# Sequence edits to a minibinder against a DUF4375 domain-containing protein

The target was a DUF4375 domain-containing protein from Listeria welshimeri.

Target sequence: MHYEEFEQLALQLTEKYDRDEPLTDNEKLIISQYIYEDYVPSDGFLLTYLNFNPELLDFLIRTYTVLEDQDNLDLVNSFVKISKKVNREEDYSTILANLSQEDEELLEELDQAFPMGEDIEYTIHLTK

Starting binder sequence: MREEIERLFAELDRLRAEFRELDVAPEKKERMDRIIERARERYGNDPDLALVELVLRNLAEKIARVIERLREEAAAAQ

Backbone model:
């Protein structure tokens, strides 16, 4: 699958999702991958998690499980541990200020280790 | 727009130019262009300047590390 084909599909699905139109589970796997891979390089995991429906994190775990991408799955599972401590009703700056030093250091490591979209295989065949 | 944020966007443009000179697939160059363009769209007019500065510094650092990694990989392949 070429990136352009994946991106076109993901953008169409993201627009549907933003309009609250129903997506299949496979379609949510696609947008979870696209959204995190597109946003984490600039925003990091935490801000991305706060700006999008929290269900997409669960679908991202499933995406990397299906892809057998253990490196990315380990990164996401580590972020899940931080996400469980987060009060989503607080704003980003407050949440960041309240992280323990250990979690803040871990978050920085995860954000730096997560690849930019240039290196990632895509899940387009999941829509067969 | 604050002067520091303008400098960070200029740094991102410099990094984009540096990435374009790498021997990488054209589609990777297009992805980098879109990442930087979306950052400008998302944060070019955001009034939370402290957040904008943090995000743009993180992005610039990430891109610089990706460029460094790709150069190291090219050197190791020789």
């Amino acid at each position: 699958m070429h990136y352009e084909e994946f991106e076109q599909l993901a953008l169409q699905l993201t627009e549907k999702y933003d309009r609250d139109e129903p997506l299949t589970d496979n379609e949510k796997l696609i947008i979870s991958q696209y959204i995190y891979e597109d946003y984490v390089p600039s925003d990091g995991f935490l801000l991305t998690y706060l700006n999008f429906n929290p269900e997409l994190l669960d679908f991202l775990i499933r995406t990397y499980t299906v892809l057998e991408d253990q490196d990315n799955l380990d990164l996401v599972n580590s972020f899940v541990k931080i996400s469980k401590k987060v009060n989503r009703e607080e704003d980003y700056s407050t949440i960041l200020a309240n992280l323990s030093q250990e979690d803040e250091e871990l978050l920085e490591e995860l954000d730096q280790a997560f690849p930019m979209g240039e290196d990632i295989e895509y899940t387009i065949h999941l829509t067969k | 727009m604050r002067e520091e944020i303008e400098r960070l966007f200029a740094e991102l443009d410099r990094l984009r130019a540096e990435f374009r000179e790498l021997d990488v697939a054209p589609e990777k160059k297009e992805r980098m262009d879109r990442i930087i363009e979306r950052a400008r769209e998302r944060y070019g007019n955001d009034p939370d300047l402290a957040l904008v500065e943090l995000v743009l510094r993180n992005l610039a650092e990430k891109i610089a590390r990706v460029i460094e990694r790709l150069r190291e990989e090219a050197a190791a392949a020789q």

All structures and binding outcomes described here were computed by a model, and none was measured.

## Trial 1: E53D

For E53D, the prediction was that binding stayed about flat. Position 53 lay in helix 3 of the binder, where neither glutamate nor aspartate kept a stable contact with the target. The edit retained the negative charge and removed only a methylene group, so it probably changed little that the target could sense. The starting design remained the current lead.

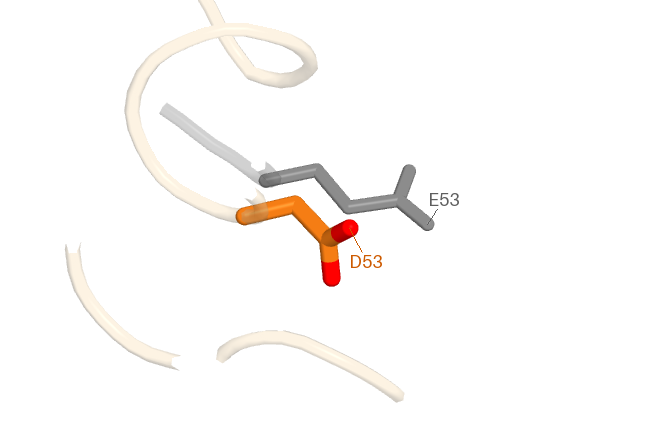
Close-up of E53D, with the old side chain in gray and the new one in orange; target residues, blue in the close-ups, are too distant to be drawn here. These views use one predicted model apiece and draw its polar contacts as dashes; a bond that most other predictions lack is treated as absent in the text.

## Trial 2: K28R

The K28R variant was predicted to bind the target about as well as the current lead, and it was not kept. In helix 2, the lysine had rested against target E118, hydrogen-bonded to its backbone and formed a salt bridge with target D119. Arginine kept the positive charge but only grazed these acidic residues. The lysine's close contacts therefore appeared dispensable in this background.

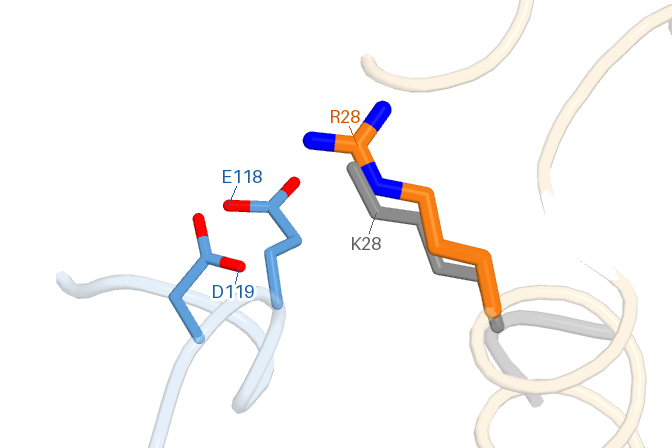
Binder edit K28R beside target E118 and D119.

## Trial 3: R38Y

For R38Y, the model expected binding to fall sharply relative to the current lead. Binder R38, in helix 2, had formed salt bridges with target E7 and D38 and a hydrogen bond with target Y34. The variant could not be placed reliably on the target, so the tyrosine's contacts were unknown. A neutral, rigid ring was probably a poor substitute for a positive group between acidic side chains. The edit was discarded.

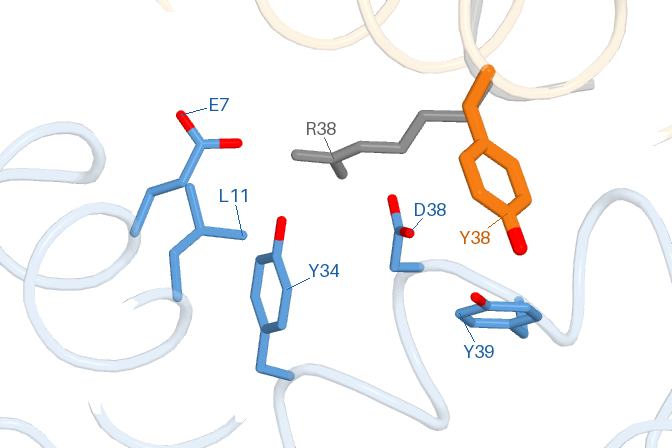
The R38Y variant laid onto the earlier design's pose, with target E7, L11, Y34, D38 and Y39.

## Trial 4: R38M

In the model, the R38M variant seemed to bind far less strongly than the current lead, and it too was discarded. Methionine is long and flexible, but it cannot reproduce the arginine's salt bridges to target E7 and D38. Again, no dependable binding arrangement emerged. Because an aromatic and a flexible replacement both fared badly, the loss of charge and polar contacts was a likelier cause than ring bulk alone.

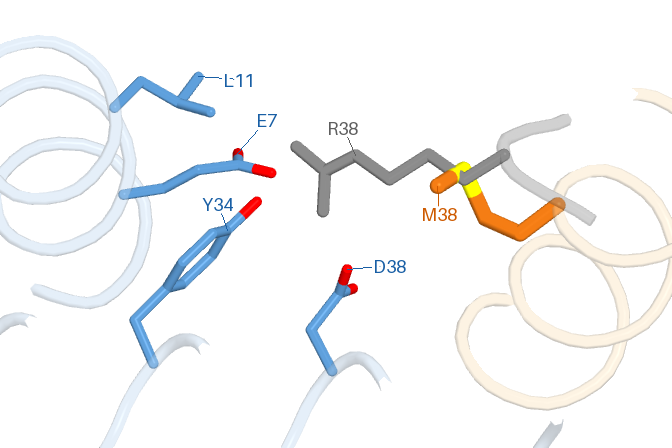
Binder edit R38M among target E7, L11, Y34 and D38.

## Trial 5: R42G

The computed affinity of the R42G variant, set against the current lead, came out about even. Binder R42, in helix 2, had made a salt bridge with target D38 and had both hydrogen-bonded to and lain against target Y39. Glycine made no lasting contact. Elsewhere, binder R38 came to rest on target Y39, while binder R65 lost its hydrogen bond to target Q112. The new R38 contact may have partly compensated for the missing side chain. The edit was not carried forward.

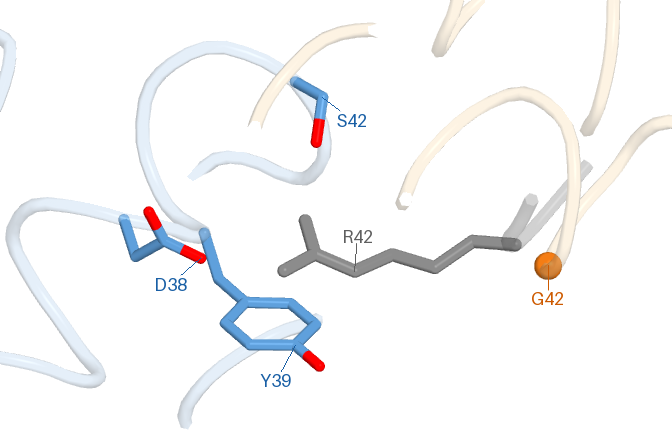
Binder edit R42G near target D38, Y39 and S42.

## Trial 6: V55E

V55E gave a large predicted loss of affinity against the current lead and was rejected. The valine, in helix 3, had sat against target S42, whereas the variant's position on the target was uncertain. Glutamate put a longer, negatively charged side chain near target D43, L47 and Y92. Repulsion from the aspartate, or the cost of partly burying a charge, could have accounted for the result.

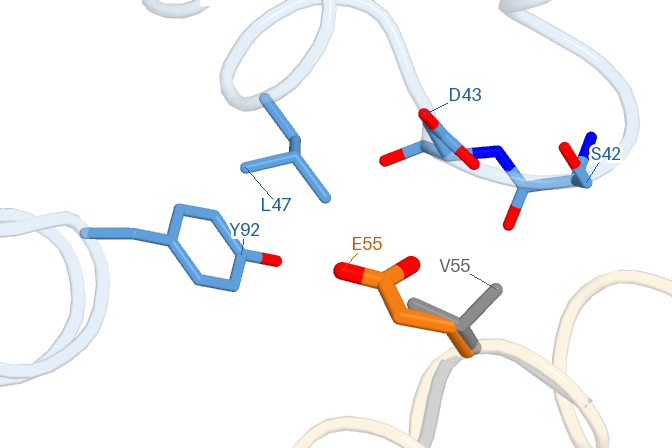
The V55E variant laid onto the earlier design's pose, with target S42, D43, L47 and Y92.

## Trial 7: R42K

The model's call for R42K was essentially unchanged binding, so the current lead stood. Like arginine, lysine formed a salt bridge with target D38 and lay against target Y39, although its hydrogen bond went to the D38 backbone instead of Y39. Binder K28 lost its salt bridge to target D119, binder L51 its packing with target Y92, and binder K62 its hydrogen bond to the target Q112 backbone. With glycine also tolerated, the result could not simply be credited to the conserved charge.

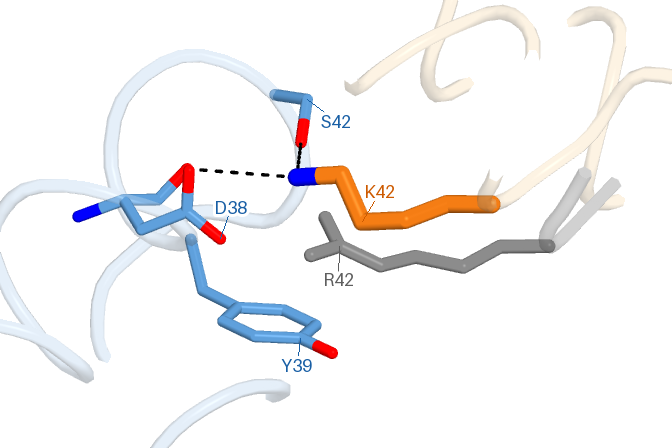
Binder edit R42K near target D38, Y39 and S42.

## Trial 8: R31Q

The R31Q variant was expected to bind about as avidly as the current lead and was not adopted. Binder R31, in helix 2, had leaned on target Y3, G117 and Y122 and hydrogen-bonded to the G117 backbone. Glutamine held no persistent contact.

Other contacts shifted as well. Binder R42 gained hydrogen bonds to target S42 and the D38 backbone, and binder K62 settled against target Q112. Binder K28 lost its hydrogen bond to the target E118 backbone, while binder M32 and R34 lost packing with target M116 and E7, respectively. These gains and losses may have roughly cancelled.

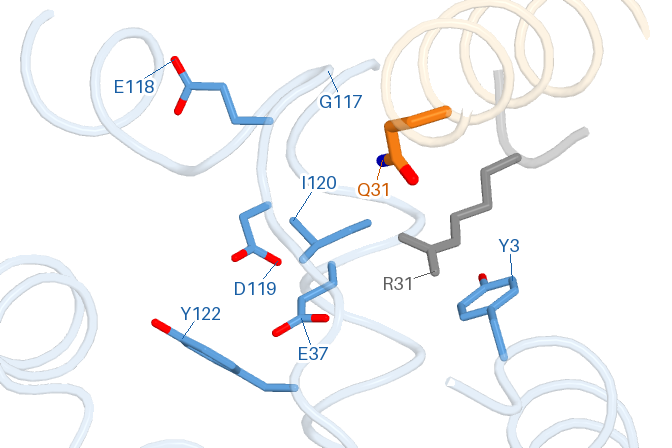
Binder edit R31Q with nearby target residues, including Y3, E37, G117, E118 and Y122.

## Trial 9: L59N

For L59N, the model expected binding to fall below that of the current lead, and leucine was retained. This helix 3 residue had covered target P41 and S42, but the asparagine variant yielded no trustworthy arrangement to compare. Leucine suits the nonpolar ring of a proline. A polar amide probably packed less well there and cost more to remove from water.

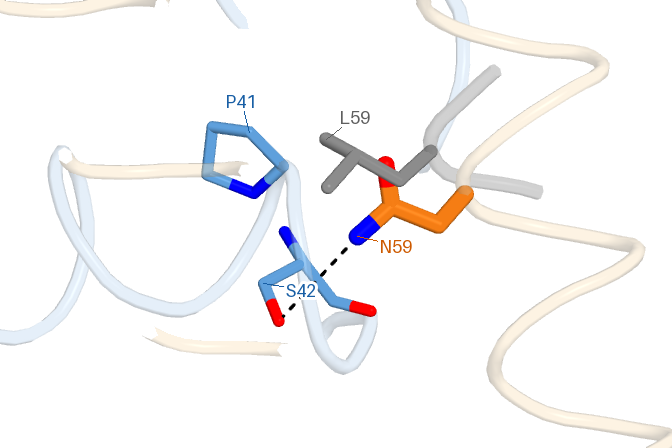
Binder edit L59N beside target P41 and S42.

## Trial 10: K62L and R69D

With K62L and R69D together, the modelled variant appeared to bind less strongly than the current lead, and neither edit was kept. Both lay in helix 3. Binder K62 had hydrogen-bonded to the backbone of target D111, Q112 and F114 and rested on target M116, while binder R69 had formed salt bridges with target E118 and D119.

The new contacts could not be established. Leucine's side chain cannot donate hydrogen bonds, and aspartate would bring a negative charge toward an acidic loop. Either edit, or both, could have been responsible.

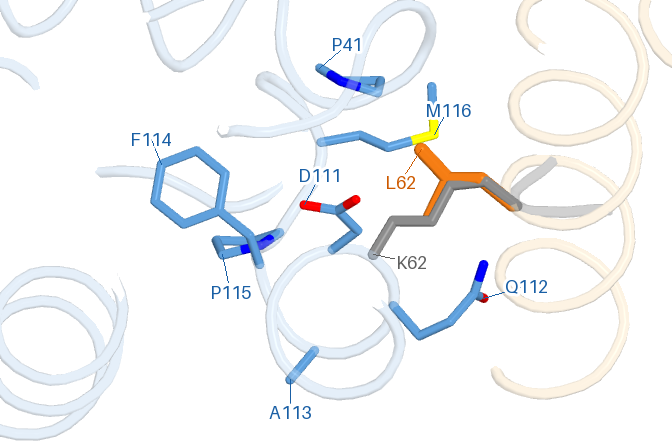
K62L in the variant laid onto the earlier design's pose, with target P41 and D111 through M116.

## Trial 11: R42Y and Y43F

The predicted affinity of the variant carrying R42Y and Y43F came out far behind that of the current lead, and the pair was dropped. In helix 2, binder R42 had engaged target D38 and Y39, and binder Y43 had lain against target D43 and hydrogen-bonded to it. The model found no reliable placement for the variant.

Since glycine had been tolerated at position 42, losing the arginine was unlikely to be the whole explanation. Crowding by the new tyrosine and loss of the hydroxyl at position 43 were both plausible, but the trial did not separate them.

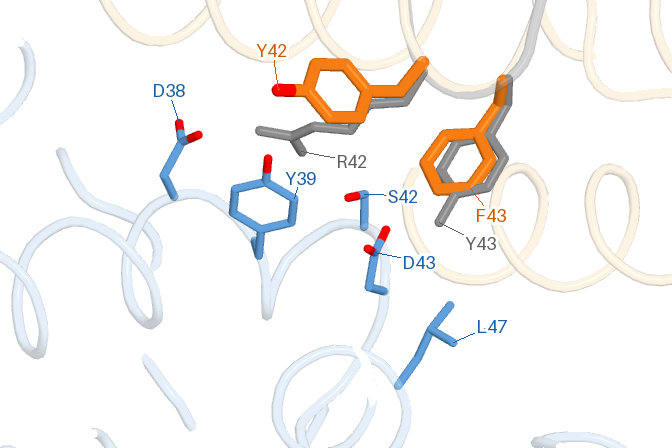
R42Y and Y43F laid onto the earlier design's pose, with target D38, Y39, S42, D43 and L47.

## Trial 12: R34M and L54I

R34M with L54I gave approximate parity in predicted affinity, leaving the current lead in place. Binder R34, in helix 2, had lain against target Y3 and E7 and formed a salt bridge with the latter, whereas methionine merely brushed them. In helix 3, L54 had lightly touched target Y92 and L96, and isoleucine skimmed only Y92.

Binder R31 gained a hydrogen bond to target Y3, while binder K28 lost its salt bridge to target D119 and binder K62 its hydrogen bond to the target Q112 backbone. Charge appeared to matter much less at binder position 34 than at 38.

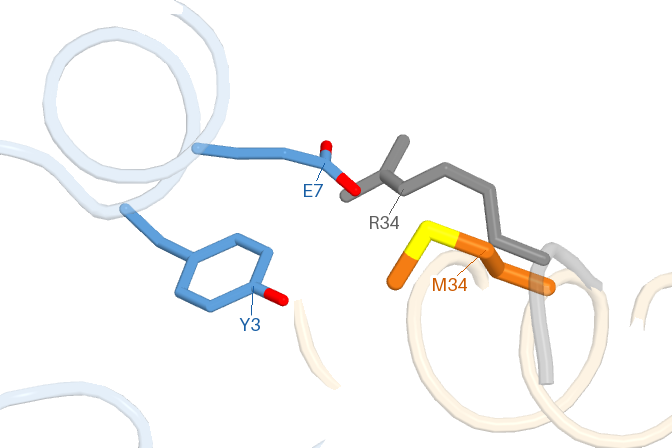
Binder edit R34M beside target Y3 and E7.

## Trial 13: K62F

For K62F, the prediction was that binding went sharply down from the current lead, and the edit was rejected. The variant's binding geometry was unresolved. A phenyl ring cannot replace the lysine's hydrogen bonds to the backbone of target D111, Q112 and F114, and it may also have crowded the site. Despite the adjacent target M116, a purely hydrophobic side chain seemed ill suited to this position.

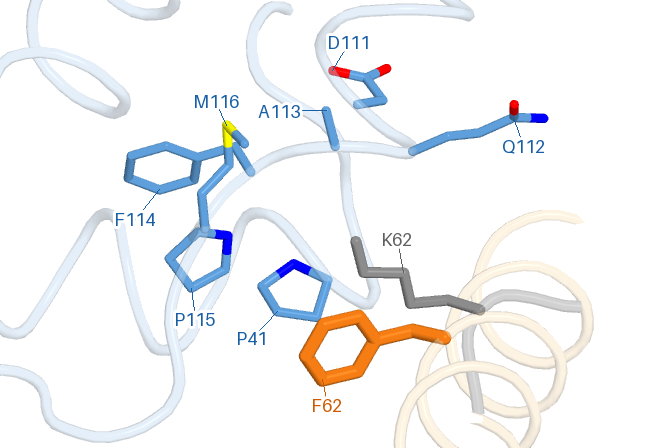
Binder edit K62F with target P41 and D111 through M116.

## Trial 14: K62R

The K62R variant was predicted to bind more avidly than the current lead and took its place. Arginine exchanged the lysine's hydrogen bonds for bonding to the backbone of target P41, and it lay along target D111 and Q112 as well as M116. Binder R42 gained a hydrogen bond to target S42, while binder V55 lost contact with that serine and binder K28 lost its hydrogen bond to the target E118 backbone.

Unlike leucine and phenylalanine, arginine preserved a positively charged hydrogen-bond donor. Its longer reach and broad, flat tip probably let it span these parts of the target better than lysine.

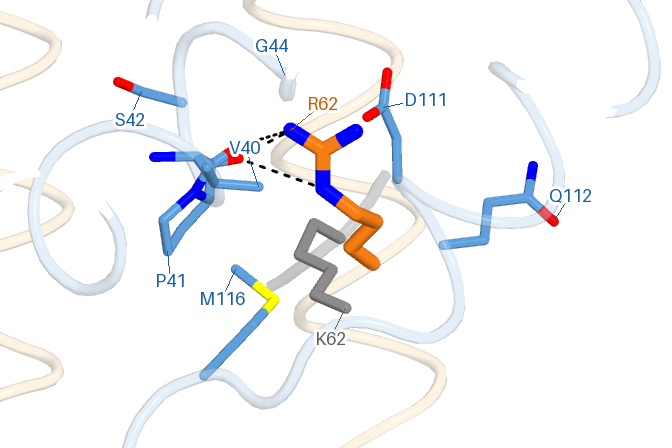
Binder edit K62R with target V40, P41, S42, G44, D111, Q112 and M116.

## Trial 15: R31N

For R31N, the model expected binding to rise, and the edit joined K62R in the current lead. In the K62R background, binder R31 had rested on target G117 and hydrogen-bonded to the backbone of target E37. Asparagine kept the G117 contact and bonded instead to the backbone of target E118.

A short amide may have fitted closely against this loop, where glycine leaves the backbone accessible. The longer glutamine had brought no gain, although it was tested before K62R, so length was not the only difference.

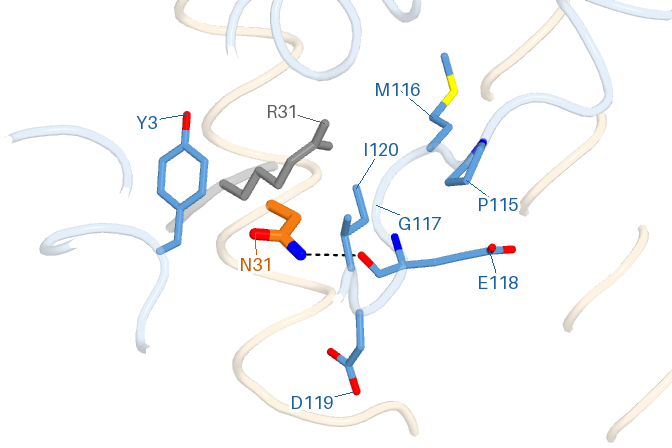
Binder edit R31N with target Y3 and P115 through I120.

## Trial 16: A25S and K28R

With A25S and K28R together, the variant seemed in the model to bind more strongly than the current lead, and both edits were kept. Binder A25, in a loop, had made no stable contact, while serine lightly touched target D119. Binder K28 had by now rested only on target G117. Arginine kept that contact and added packing and a salt bridge with target E118. Binder N31 moved its hydrogen bond from the backbone of target E118 to that of G117.

The new salt bridge was a plausible contributor, but K28R alone had been neutral in the starting design. The gain could have depended on A25S, on the intervening edits or on their combination.

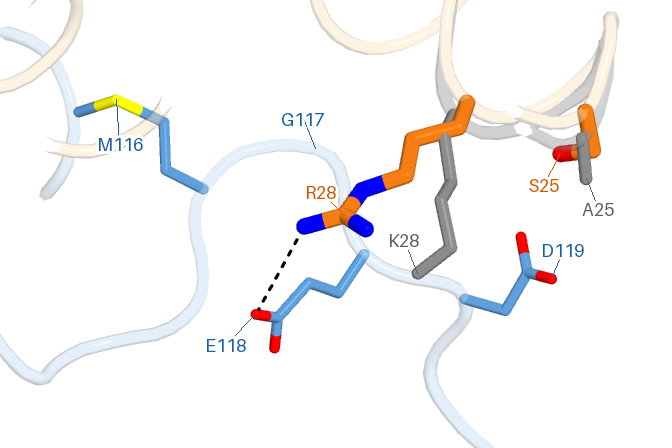
Binder edits K28R and A25S with target M116, G117, E118 and D119.

## Final design and the target's preferences

The best design carried A25S, K28R, R31N and K62R. It was predicted to bind far better than the starting design, and its interface was modelled with confidence.

Final binder sequence: MREEIERLFAELDRLRAEFRELDVSPERKENMDRIIERARERYGNDPDLALVELVLRNLAERIARVIERLREEAAAAQ

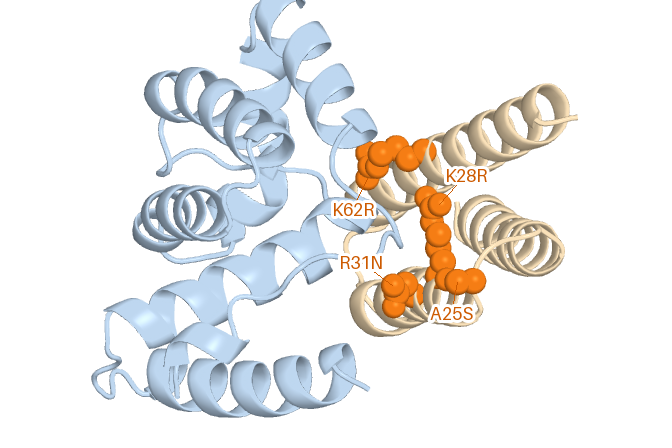
The whole final complex, with the target in pale blue, the binder in pale orange and the side chains that differ from the start as orange spheres.

The predictions favored positive side chains facing the target's acidic surface, arranged around a nonpolar center. Binder position 38 was best served by arginine, which paired with target E7 and D38. Position 62 favored a long, positive hydrogen-bond donor, and its arginine ultimately reached the backbone of target P41 and S42. Leucine was preferred to asparagine at 59. Binder M32, I35, I63 and V66 surrounded target M116, although none was edited to test its importance.

At the target's G117 to D119 loop, the predictions favored asparagine at binder position 31, along with the pairing of arginine at 28 and serine at 25. Position 53 tolerated aspartate, position 42 tolerated glycine or lysine, and R34M with L54I made little difference, so a modelled salt bridge did not always mark an essential residue.

The predictions disfavored the neutral replacements tried at 38, glutamate at 55, a polar amide at 59 and phenylalanine at 62, as well as the combinations K62L with R69D and R42Y with Y43F.